Engineer: The surface this minibinder covers is a patch of helices and neighbouring loops on a bacterial DNA damage-inducible gene product.

Target: MEVFFHYNWQVRKEWMNWCEQLSQETFLKERIGGVGSFAKTLHHIIDVEWSWIRRLECKPDPETTLSQETTLQDIRQLQQMYQYDVQAFVKRWSPSYENRLFDDGHPPLDTWGVIMRHIIAHEIHHIGQLSIWARELDLKPISANVIGRKLS

Starting binder: MTEREREEVREAAREFFKVLEARFREYQDRGFSYDEIMRRLRELVEEFLRKYGGEEREEQEEEAERFLRYFARLI

Computed backbone of the complex, before any changes:
């Protein structure tokens, strides 16, 4: 469980650093696939991870908006604002929650374990879109390997 | 609001969620983009909310926002 959150955070950081080479126009450009741009993808990953964690903790998760002026630094700042809540929750995760039903009185009903795995898999899926767009720009994508990474 | 009115609002929201869920699956099956899916779901929410005013509308707006956030977290 926790190892895949650390993998996702490490890879996400590498993709943010990789995006420093992009012009603002390229960072925001609408593309086929995924949620439509590098900027939208990084924002979406960060927002969805945090939003699920907030819901699991029964805390508010107000939506932030992107604009035509959103920079990579704005997205780094959003992650900094959210990372304490997310990392604290992941650190407190216990296997004893795995099969417990999460029920806050609102649909859907699923286990805590499935929701946590959804967060992990959701980011991996969206990160894969960035690799396609990187190659379309004739740039080298970030490695998706878990094998060979130091994750602790 | 009376307790009966609160229960009716909650029941209506649960039924509306089923409508949104069916439409969400349809839009995904048709290959619509994130922006197009969310735009269409928001249109359905606005249509649903037109049926309500005052305190009932405020409660339905809160439920509808939770539903929209849920679908966004799935895409």
């Amino acid at each position: 469980m926790e190892v895949f959150f650390h993998y996702n955070w490490q890879v996400r950081k590498e993709w943010m650093n990789w995006c420093e080479q992009l012009s603002q126009e390229t960072f925001l450009k609408e593309r086929i696939g995924g949620v439509g741009s590098f900027a939208k993808t990084l924002h979406h990953i960060i927002d969805v991870e945090w939003s699920w964690i907030r819901r699991l903790e029964c805390k508010p998760d107000p939506e932030t908006t992107l604009s035509q002026e959103t920079t990579l630094q704005d997205i780094r700042q959003l992650q900094q604002m959210y990372q304490y809540d997310v990392q604290a929750f992941v650190k407190r995760w216990s296997p004893s929650y795995e099969n417990r039903l999460f029920d806050d009185g609102h649909p859907p009903l699923d286990t805590w374990g499935v929701i946590m795995r959804h967060i992990i898999a959701h980011e991996i899926h969206h990160i894969g879109q960035l690799s396609i767009w990187a190659r379309e720009l004739d740039l080298k994508p970030i490695s998706a390997n878990v094998i060979g990474r130091k994750l602790s | 609001m009376t307790e009966r009115e609160r229960e009716e609002v909650r029941e209506a929201a649960r039924e509306f969620f089923k409508v949104l869920e069916a439409r969400f699956r349809e839009y995904q099956d048709r290959g619509f983009s994130y922006d197009e899916i969310m735009r269409r779901l928001r249109e359905l929410v606005e249509e649903f909310l037109r049926k309500y005013g005052g305190e009932e509308r405020e409660e339905q707006e809160e439920e509808a926002e939770r539903f929209l956030r849920y679908f966004a977290r799935l895409i």

How do they meet?

Analyst: The binder's third helix lies against target Val48, Ser51 and Trp52, with acidic residues nearby. Its second helix meets target Val35 and His44, and its first reaches the loop around target Pro107. All structures and outcomes here are computed, so real binding may differ.

Engineer: Call the best design so far the template. What does the first trial, R66T+L74W, do to it?

Analyst: Predicted affinity decreases. In the third helix, Thr66 still rests against target His106. Leu74 only grazes target Trp52, His118 and His122, whereas Trp74 settles against Trp52, but binder Phe67 loses target Pro107. The larger ring may shift the helix.

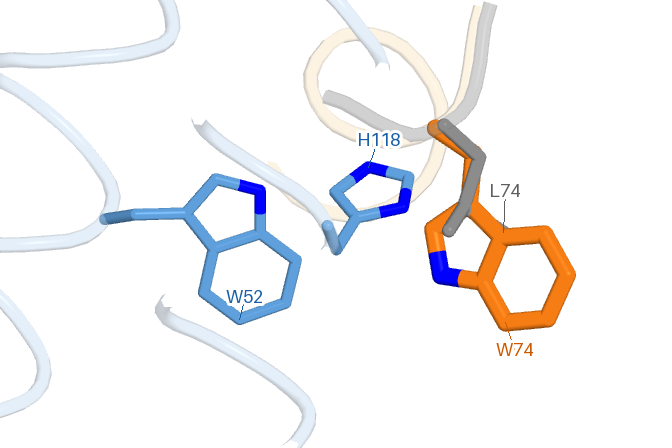
L74W near target Trp52 and His118, with the old side chain gray, the new one orange and target residues blue. Each close-up shows one of several predicted models, with close polar atoms joined by dashes; the text counts only contacts that most of the models share.

Engineer: What about R14W+M38R?

Analyst: The modelled interface improves, and both mutations enter the template. Neither original residue has a steady partner. Now Trp14, in the first helix, lies against target Pro107, and Arg38, in the second, forms a salt bridge with target Glu63. Aromatic rings suit proline and arginine suits an acidic loop, so either could contribute.

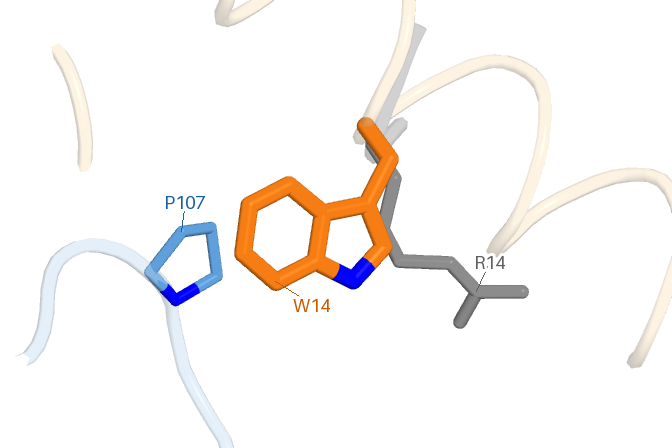
R14W beside target Pro107.

Engineer: And D35N+R69K?

Analyst: Predicted affinity is lower. Neutral Asn35 gives up the aspartate's salt bridge to target Lys40. Lys69 keeps target Asp61 but loses arginine's links to Asp47 and Glu63, perhaps because its smaller charged group cannot span them.

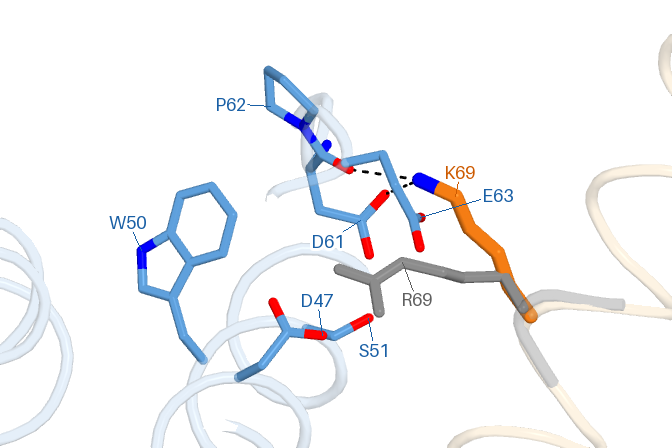
R69K among target Asp47, Asp61 and Glu63.

Engineer: How does F17H+A22P fare in the first helix?

Analyst: The modelled interface deteriorates. The template's Phe17 covers target Pro107 and Pro108, while His17 keeps only Pro107. Position 22 has no steady target contact either way, but proline tends to disrupt helices and may do so here.

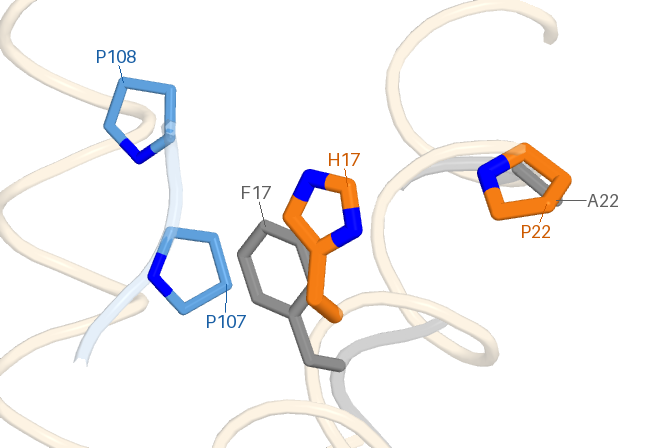
F17H+A22P with target Pro107 and Pro108.

Engineer: What happens with E63S+R73I?

Analyst: Predicted affinity is essentially unchanged, so the template stays. Binder Ser63 drops the hydrogen bond to target His106, which binder Arg66 picks up. Ile73 loses arginine's polar links, including a salt bridge to target Asp61, but still nestles against Val48, Ser51 and Trp52 and no longer puts a positive charge beside target Arg55. Gains and losses may cancel.

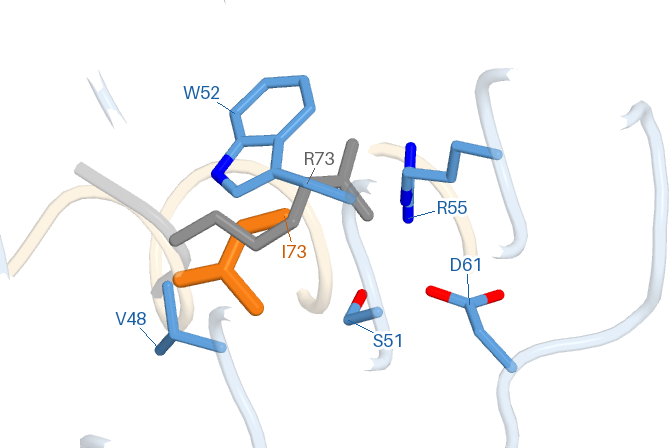
R73I with target Val48, Ser51, Trp52, Arg55 and Asp61.

Engineer: And F17V+L74P?

Analyst: Predicted affinity decreases sharply. The binder has no reliable placement, so its contacts cannot be read. Proline may distort the end of the third helix, and valine offers the target prolines less surface than phenylalanine.

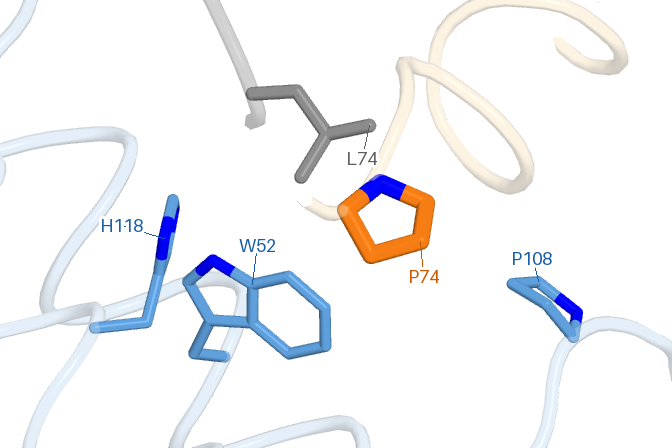
L74P, overlaid on the template's pose, near target Trp52, Pro108 and His118.

Engineer: Suppose the trial is D35N+R69K+R73D.

Analyst: The modelled interface deteriorates. The salt bridges to target Lys40 and Asp47 go again, as does binder Arg38's to target Glu63. Asp73 pairs with target Arg55 but sits near Asp47 and Asp61, which probably repel it.

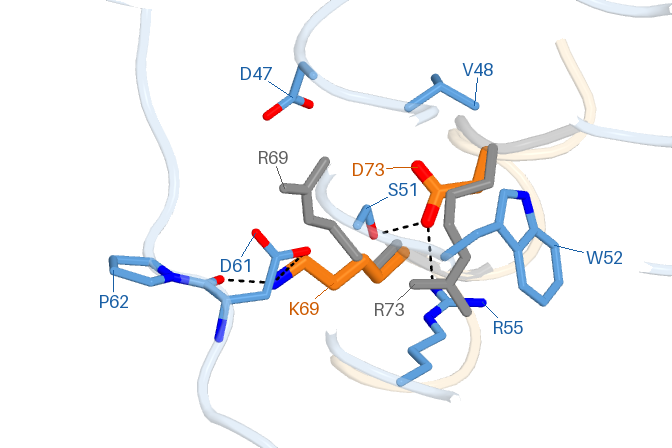
R73D+R69K with target Asp47, Arg55 and Asp61.

Engineer: What does Y34T+L74N give?

Analyst: Lower predicted affinity. Binder Tyr34 spans target Val35 and His44, while the shorter threonine reaches only Val35. Asn74, like leucine, merely brushes the target. Binder Ile75 gains contact with His44, apparently without making up the loss.

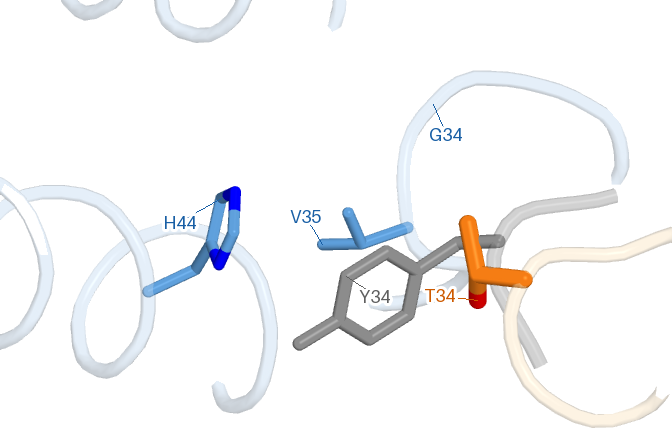
Y34T beside target Gly34, Val35 and His44.

Engineer: How about A72K+L74Y?

Analyst: Predicted affinity decreases. Both positions go from glancing to firm contact: Lys72 pairs with target Asp47 and Glu63, and Tyr74 meets target Trp52 and Pro108. However, binder Tyr34 loses target His44, and binder Glu63 and Arg66 lose target His106. The new contacts may come at the expense of more useful ones.

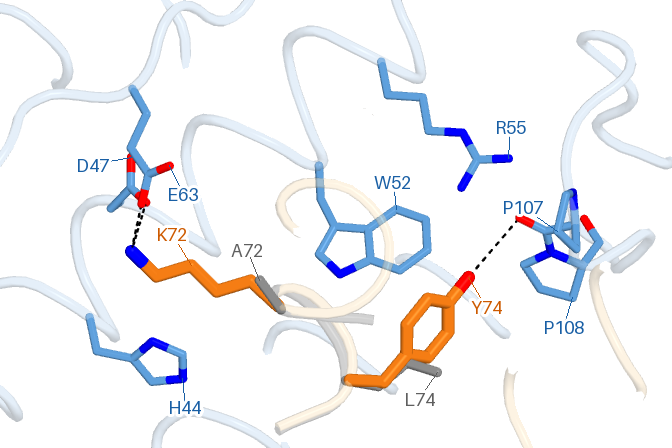
A72K+L74Y with target His44, Asp47, Trp52, Glu63 and Pro108.

Engineer: And F17N+Y34F?

Analyst: Here the modelled interface deteriorates. Asn17 lets go of target Pro107 and Pro108, and binder Trp14 also loses Pro107. Phe34 retains tyrosine's contacts, which suggests, without proving, that the cost lies in the first helix leaving that loop.

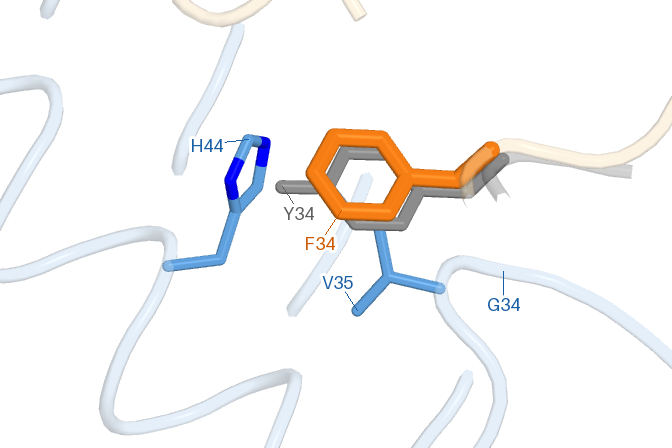
Y34F next to target Gly34, Val35 and His44.

Engineer: What comes of F17H+R66Y+F67S?

Analyst: Predicted affinity increases, and all three mutations carry forward. Where Arg66 only leans on target His106, Tyr66 lies against Arg55, Asp104 and His106 and hydrogen-bonds to Asp104. Binder Tyr70 moves from target Pro108 to Leu109. His17 and Ser67 lose the phenylalanines' proline contacts, so Tyr66 is the plausible source of the gain, though it is not isolated.

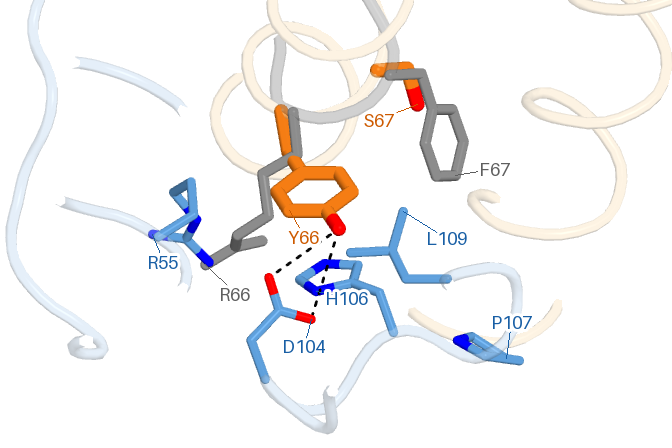
R66Y+F67S with target Arg55, Asp104, His106, Pro107 and Leu109.

Engineer: From there, what does Y34K+Y66W+Y70F do?

Analyst: Predicted affinity is lower. Lys34 keeps target Val35 and His44, adding a hydrogen bond to the latter, and Phe70 keeps target Trp52 and Leu109. Trp66 loses target Arg55 but gains Leu109 and a hydrogen bond to His106. These contacts do not clearly explain the decline.

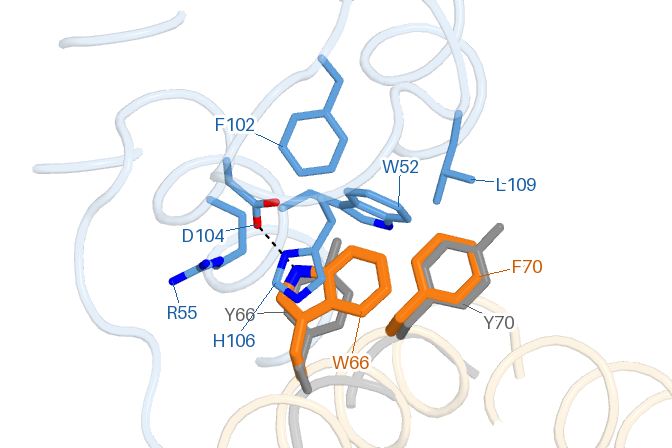
Y66W+Y70F among target Trp52, Arg55, Asp104, His106 and Leu109.

Engineer: And R73L+I75M?

Analyst: The modelled interface improves, making this the template. Leu73 gives up the salt bridge to target Asp61 but fits against Val48, Ser51, Trp52 and Arg55, with backbone hydrogen bonds to Trp52 and His118. Binder Tyr66 and Arg69 make new contacts with target Arg55, and Arg69 adds a salt bridge to target Glu63. Removing the charge beside Arg55 may allow this closer fit. Terminal Met75 keeps the backbone bond to target His126 and could also contribute.

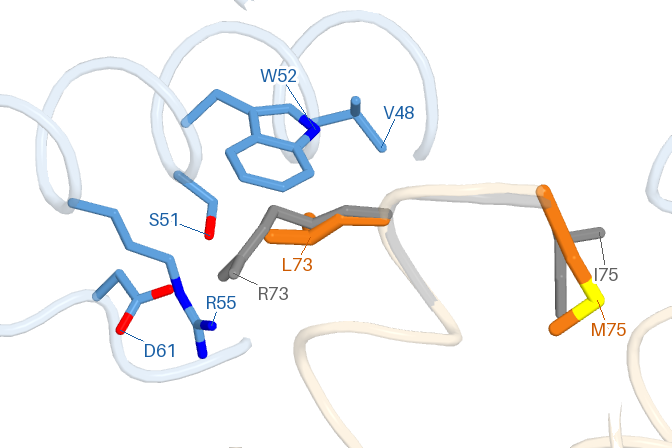
R73L+I75M with target Val48, Ser51, Trp52 and Arg55.

Engineer: What about D35L+E63R+R69Y?

Analyst: Predicted affinity is far lower. Leu35 abandons target Lys40, and binder Arg63 loses the hydrogen bond to target His106. Tyr69 hydrogen-bonds to target Ser51 and Asp61 but, being uncharged, cannot replace arginine's salt bridges. Binder Arg38 loses its partner too, so the widespread loss of charge pairing is a likely cause.

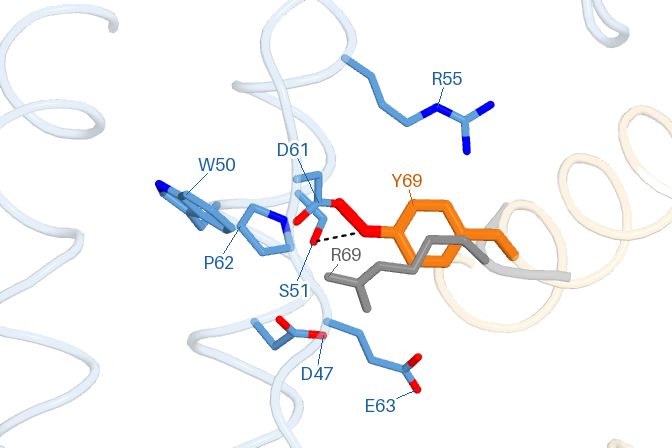
R69Y near target Asp47, Ser51, Asp61 and Glu63.

Engineer: How does E63D+L73W+M75H turn out?

Analyst: The modelled interface deteriorates greatly, with no dependable arrangement to inspect. Tryptophan may be too bulky for leucine's place by target Val48 and Trp52, but the other mutations could share the blame.

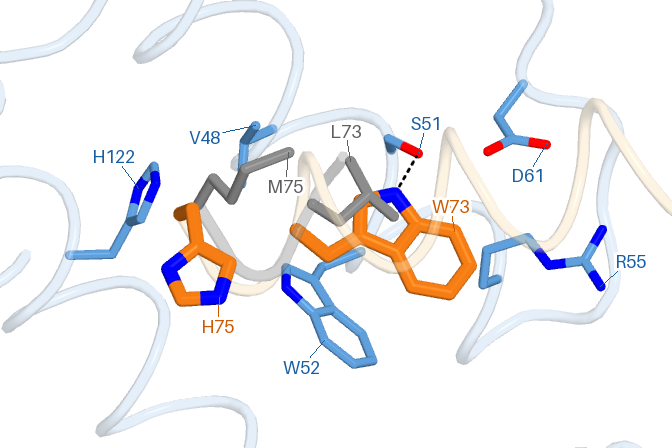
L73W+M75H with target Val48, Trp52, Arg55 and His122.

Engineer: And E63D+M75I?

Analyst: Predicted affinity decreases. Binder Asp63 keeps glutamate's charge but loses the hydrogen bond to target His106, presumably because it is shorter. Ile75 retains the backbone bond to target His126, though an effect of its side chain cannot be excluded.

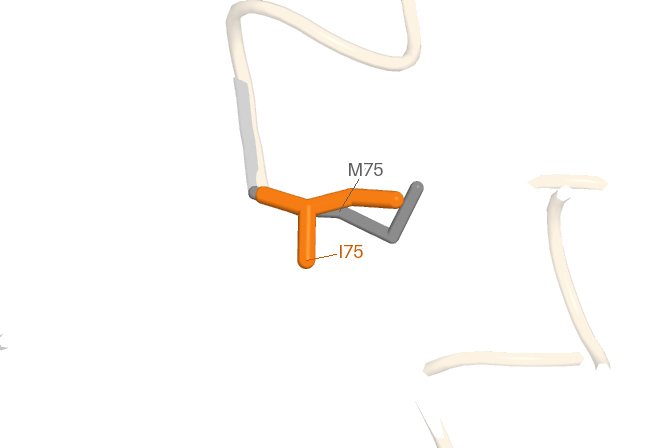
M75I, with no target residue close enough to be drawn.

Engineer: Which design comes out best overall?

Analyst: The one carrying R14W+F17H+M38R+R66Y+F67S+R73L+I75M. Its interface is confidently modelled, and its predicted affinity is far higher than the starting binder's.

Final binder: MTEREREEVREAAWEFHKVLEARFREYQDRGFSYDEIRRRLRELVEEFLRKYGGEEREEQEEEAEYSLRYFALLM

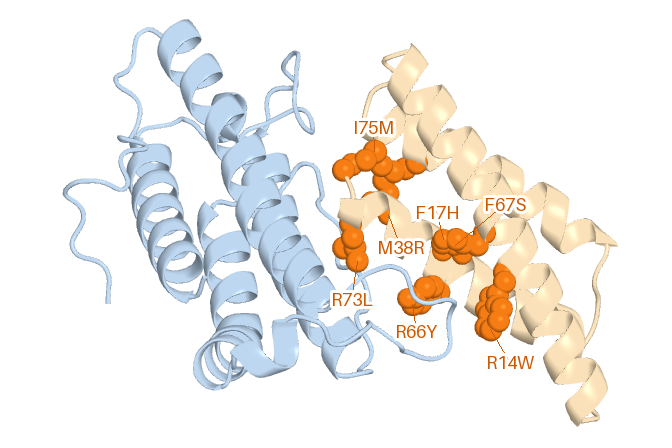
The final complex, with the target pale blue, the binder pale orange and side chains that differ from the start as orange spheres.

Engineer: So what does this target want from a binder?

Analyst: The predictions favor matched charges: binder Arg69 against target Asp47, Asp61 and Glu63, supported by binder Arg38, and binder Asp35 facing target Lys40. They favor aromatic rings, with Trp14 on target Pro107, Tyr34 on Val35 and His44, Tyr66 between Arg55 and the His106 loop, and Tyr70 on Trp52 and Leu109. A medium-sized hydrophobic side chain suits binder position 73, binder Glu63 reaches target His106, and position 75 holds target His126 through a backbone bond.

The predictions disfavor designs that put proline in a helix, replace Arg69 or Leu74, or place aspartate or tryptophan at position 73. Since the mutations come in groups, each of these preferences remains an inference.